# Reshaping an antibody interface with ribosomal protein S6

An arginine on a strand of the target, ribosomal protein S6, sits ringed by light-chain loops of an antibody Fv. Nearby, the heavy chain covers a surface where strands meet a helix. All structures and binding effects here are predicted by computation, and none is measured.

Target sequence: MPLYEILSISKAGLHKIIMGDLLKQTATKVLDQGGAVRGFMRMSNDQPLPYKIRKDKIWQTNGMYWAFHFYSNPTVANNLLIEMRKDDRVLRANLVKVGDKLNDYIKLKDKTIMPSV

Starting antibody: VH: QVQLVQSGAEVKKPGSSVKVSCKASGYTFDDYDIHWVRQAPGQGLEWMGIIYTFYDVAYYNQRFKGRVTITADESTSTAYMELSSLRSEDTAVYYCARSPFGDYYLDYWGQGTLVTVSS VL: DIVMTQTPLSLSVTPGQPASISCRSSQSLLFSEGYNSLHWYLQKPGQSPQLLIYKASNRFSGVPDRFSGSGSGTDFTLKISRVEAEDVGVYYCMQSFILPRTFGQGTKLEIK

That arginine is target R38. Numbering is sequential along each chain, and antibody residues are marked heavy or light. Each step modifies the reference, the best design so far.

## Step 1: light R101D

Light R101, in CDR-L3, hydrogen-bonds to the backbone of target R38. With aspartate here, predicted binding is reduced. No reliable pose emerges, but an acid may be unwelcome beside a backbone carbonyl.

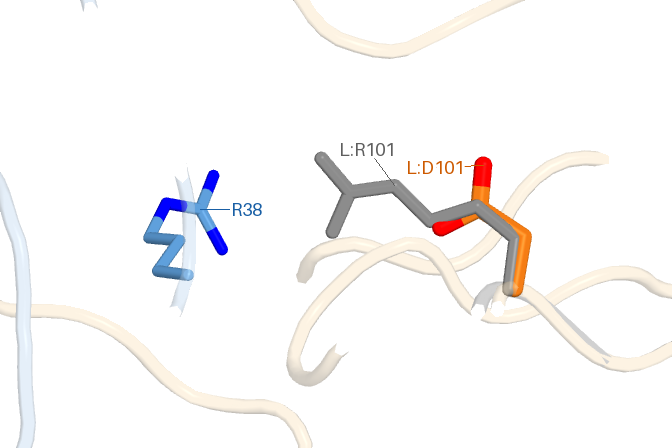
Light R101D overlaid on the reference pose near target R38, with the old side chain gray, the new orange and the target blue. Here and below, any dashes link polar atoms that lie close in one sampled model; the text counts only contacts that most of the models share.

## Step 2: heavy Y104F

Heavy Y104, in CDR-H3, hydrogen-bonds to the backbone of target F40. The phenylalanine variant is expected to be a weaker binder. Its placement is uncertain, though the missing hydroxyl is the likely cause.

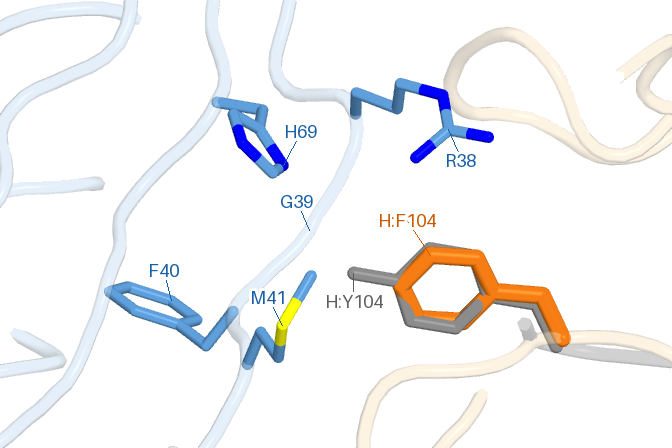
Heavy Y104F beside target R38, G39 and F40.

## Step 3: heavy Y104R

Arginine now replaces the same tyrosine at the backbone of target F40. This change is predicted to be damaging, and the complex cannot be modelled confidently. Hydrogen-bond donors alone seem insufficient: tyrosine's ring probably holds its hydroxyl in position.

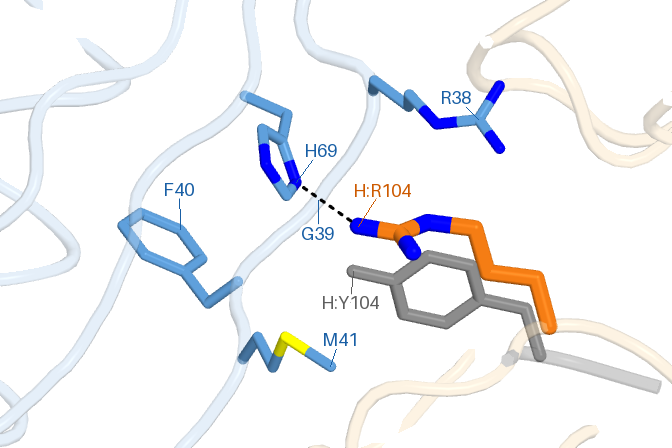
Heavy Y104R near target R38, F40 and M41.

## Step 4: light F97L

Light F97, in CDR-L3, rests against target Y71, and its backbone hydrogen-bonds to target R38. Predicted binding is improved with leucine, which enters the reference. Both interactions persist, so the contacts do not explain the gain.

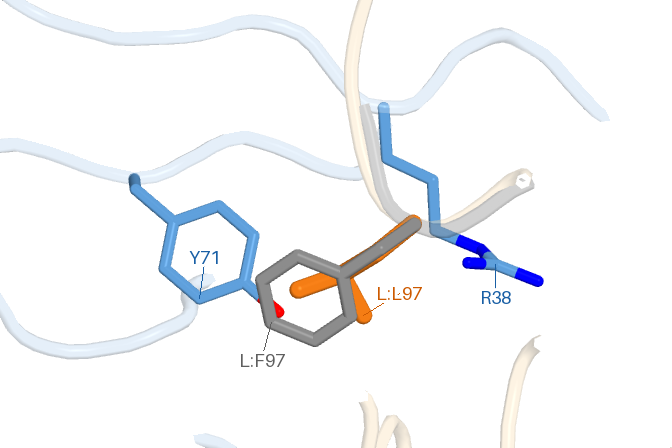
Light F97L with target R38 and Y71.

## Step 5: heavy F101L

Heavy F101, in CDR-H3, lies against target M41 and R42. Leucine is predicted to be advantageous and is kept. It touches only R42, while the heavy D30 backbone gains a hydrogen bond to that arginine and heavy Y104 meets target G39. A smaller side chain may let neighboring loops settle closer.

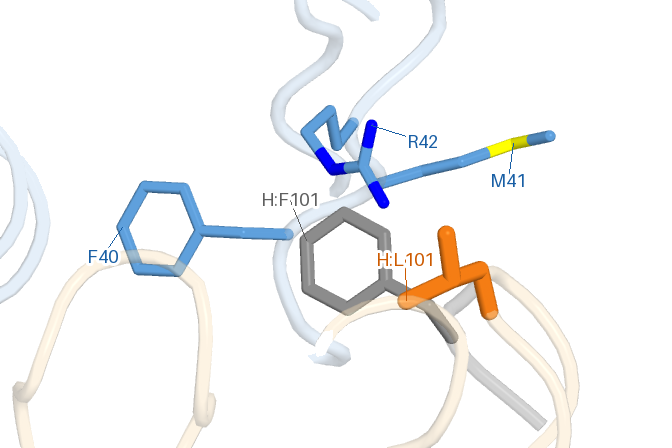
Heavy F101L alongside target F40, M41 and R42.

## Step 6: heavy Y55E

Heavy Y55, in CDR-H2, contacts target M19 and L23 on the helix and R42 on a strand. With glutamate, predicted binding is sharply reduced. No dependable pose is found; placing charge against methionine and leucine probably costs more than the nearby arginine repays.

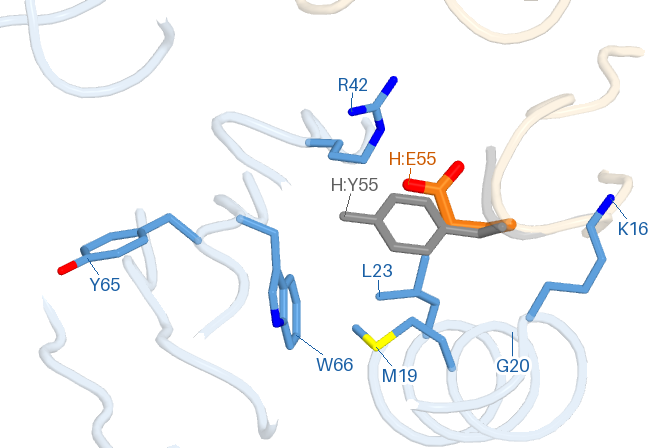
Heavy Y55E among target M19, L23 and R42.

## Step 7: heavy Y55F

The same tyrosine, against target M19, L23 and R42, becomes phenylalanine. The variant is expected to be a stronger binder and becomes the reference. The ring additionally reaches target M64 and W66, although heavy Y59 loses its hydrogen bond to the target L23 backbone and its contact with target F40. Shedding the hydroxyl plausibly lets the ring fit this hydrophobic patch better.

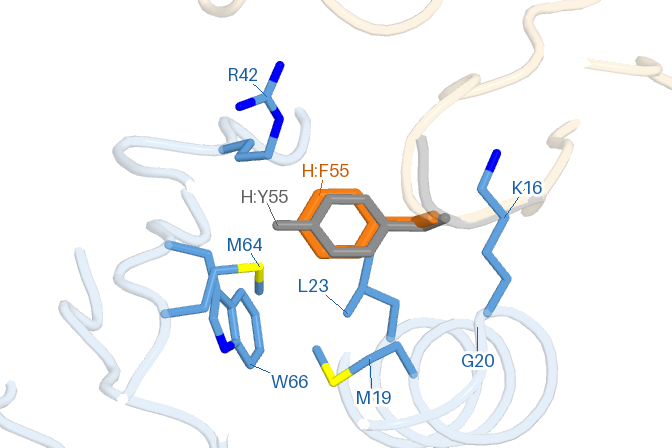
Heavy Y55F with target M19, L23, M64 and W66.

## Step 8: light F31E

Light F31, in CDR-L1, leans on target L3, R38 and H69. Glutamate is predicted to be severely damaging. It forms a salt bridge with target R38 and a hydrogen bond to target Y71, but the ring's packing disappears, and light S37, S96 and L97 lose their hydrogen bonds to R38. A new charge pair apparently cannot replace that network.

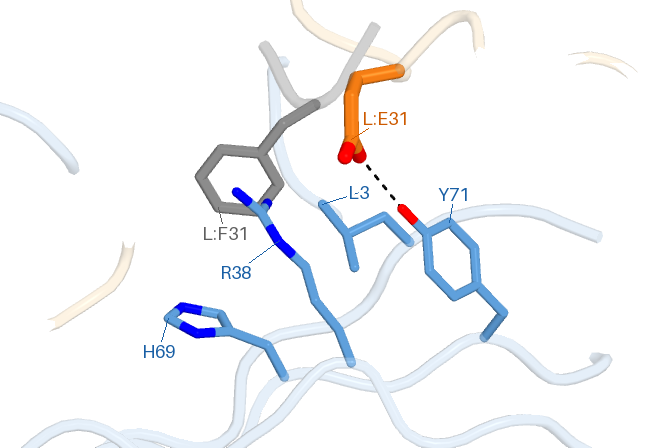
Light F31E amid target L3, R38, H69 and Y71.

## Step 9: light I98V

Light I98, in CDR-L3, touches target A36, V37 and Y71. Valine leaves predicted binding essentially unchanged, and the reference keeps isoleucine. The same contacts remain, suggesting that the extra carbon contributes little.

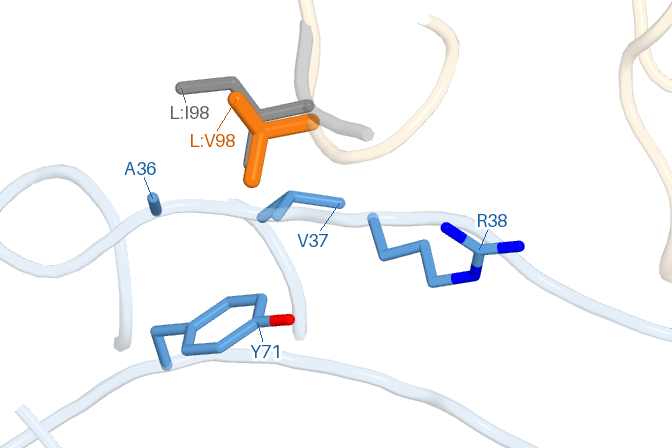
Light I98V next to target A36, V37 and Y71.

## Step 10: heavy Y52F + light Y35D + light R101Q

Heavy Y52, in CDR-H2, sits against target F40. Light Y35, in CDR-L1, hydrogen-bonds to target R38, and light R101 to that residue's backbone. Together the changes improve predicted binding, and all are carried forward.

Heavy F52 spans target G39 and F40, while neither new light residue holds a lasting contact. Heavy F54, F55 and V57 pick up target N45, F40 and G20, respectively. Heavy Y104 leaves target G39, and light L97 loses its bond to target R38. Better CDR-H2 packing may outweigh the losses, but no single change can take the credit.

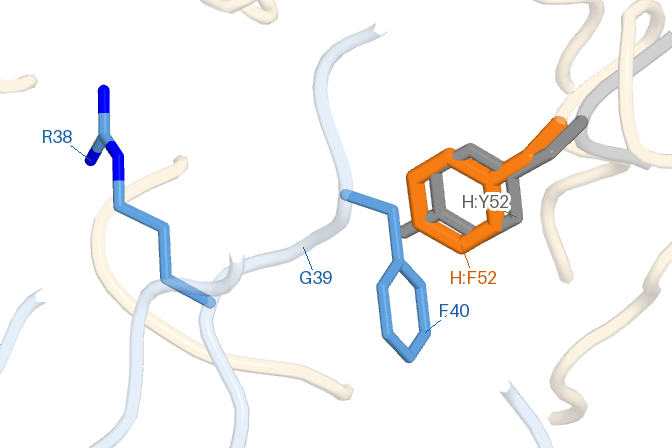
Heavy Y52F beside target R38, G39 and F40.

## Step 11: heavy F54E + heavy F55Q + light I98F

Heavy F54, in CDR-H2, contacts target R42, N45 and M64; heavy F55 fills the hydrophobic patch; light I98 meets target A36, V37 and Y71. The combination is expected to be a much weaker binder. It yields no trustworthy pose. Losing adjacent aromatic rings is a plausible cause, though crowding by light F98 could contribute.

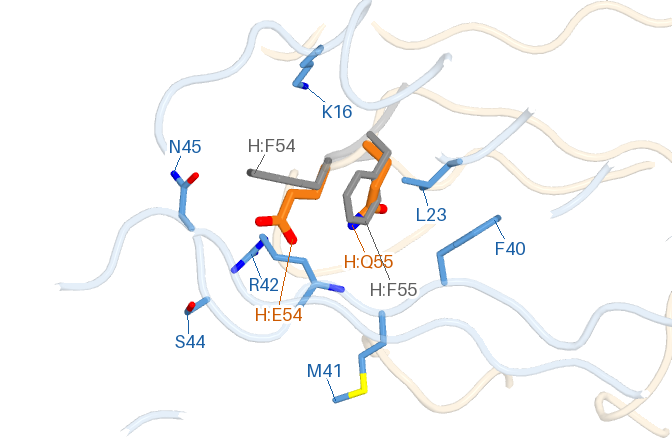
Heavy F54E + heavy F55Q overlaid on the reference pose near target L23, F40, R42 and N45.

## Step 12: heavy D31Y + heavy T53D + light E33Y

Heavy D31, in CDR-H1, forms a salt bridge with target R42, and the heavy T53 backbone, in CDR-H2, hydrogen-bonds to target K16. Light E33, in CDR-L1, has no consistent target partner. Predicted binding is greatly reduced.

Heavy Y31 merely grazes target N45, light Y33 brushes target Y105, and heavy D53 makes no stable contact. Heavy D30 also loses its salt bridge to target K16, and heavy F54 and Y59 lose some packing. Disrupted pairing with the basic residues probably matters, but the changes cannot be separated.

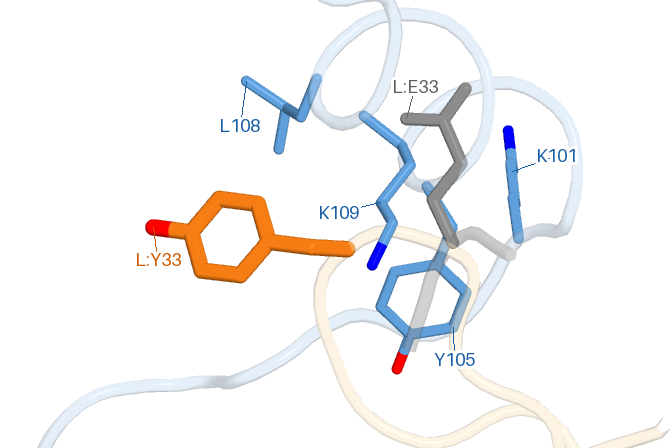
Light E33Y near target K101, Y105, L108 and K109.

## Step 13: heavy F55Q

Heavy F55 nestles among target M19, L23, F40, R42, M64 and W66. Glutamine alone is predicted to be highly damaging. It retains only L23. Light L97 regains its backbone bond to target R38, but heavy G102 loses its own, and heavy F54 leaves target N45. Even an uncharged polar side chain seems a poor substitute for the ring.

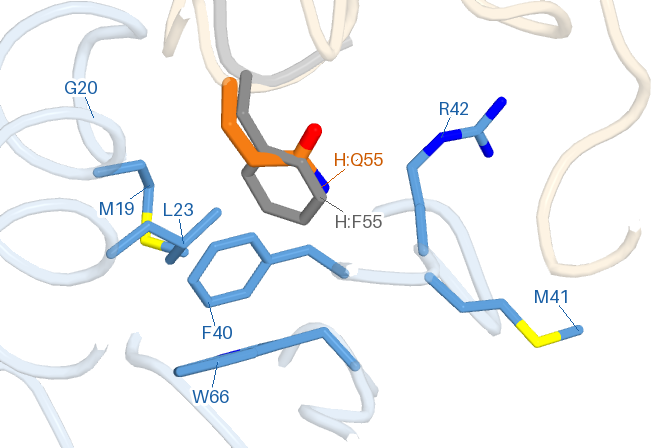
Heavy F55Q among target M19, L23, F40 and W66.

## Step 14: heavy F54R

Heavy F54 lies across target R42, N45 and M64. With arginine, the antibody is expected to be a weaker binder. The new side chain touches only R42, bringing positive charges together. Heavy V57 leaves target G20, and heavy G102 loses its bond to target R38. Repulsion and lost packing likely both contribute.

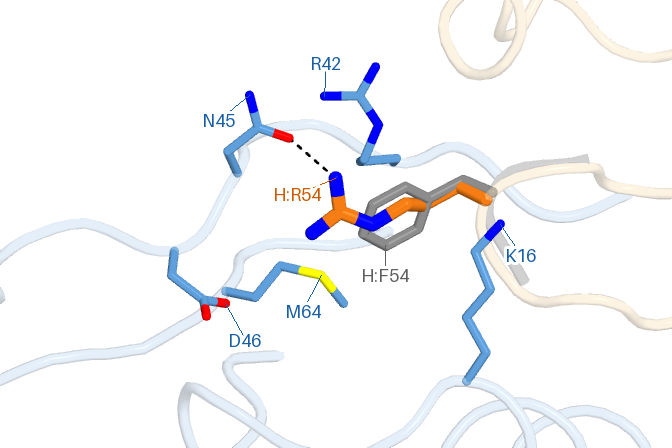
Heavy F54R beside target R42, N45 and M64.

## The resulting design

The best design is the reference from step 10, carrying heavy Y52F + Y55F + F101L and light Y35D + F97L + R101Q. It is expected to be a much stronger binder than the start, and its interface is modelled with confidence.

Final antibody: VH: QVQLVQSGAEVKKPGSSVKVSCKASGYTFDDYDIHWVRQAPGQGLEWMGIIFTFFDVAYYNQRFKGRVTITADESTSTAYMELSSLRSEDTAVYYCARSPLGDYYLDYWGQGTLVTVSS VL: DIVMTQTPLSLSVTPGQPASISCRSSQSLLFSEGDNSLHWYLQKPGQSPQLLIYKASNRFSGVPDRFSGSGSGTDFTLKISRVEAEDVGVYYCMQSLILPQTFGQGTKLEIK

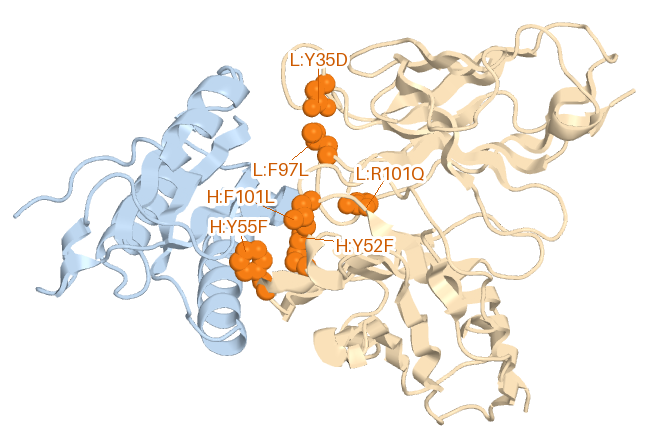
The whole final complex, with the target pale blue, the antibody pale orange and changed side chains as orange spheres.

## What this target wants

The predictions favor hydrophobic rings in CDR-H2, above all heavy F55 in the patch around target M19, L23 and W66, with heavy F54 alongside. Heavy F52 is supported only as part of a combination. Leucine is preferred to phenylalanine at heavy 101 and light 97, while light 98 accepts isoleucine or valine.

Around target R38, they favor the light F31 ring and hydrogen bonds from light S37, light S96 and heavy G102, with heavy Y104 bonding to the target F40 backbone. Acidic heavy D30 and D31 appear worth keeping opposite target K16 and R42.

They disfavor glutamate or glutamine at heavy 55, arginine at heavy 54, replacing heavy Y104, and acids at light 31 or 101. Although the site carries positive charges, trading a well-packed ring for an acid is predicted to weaken binding.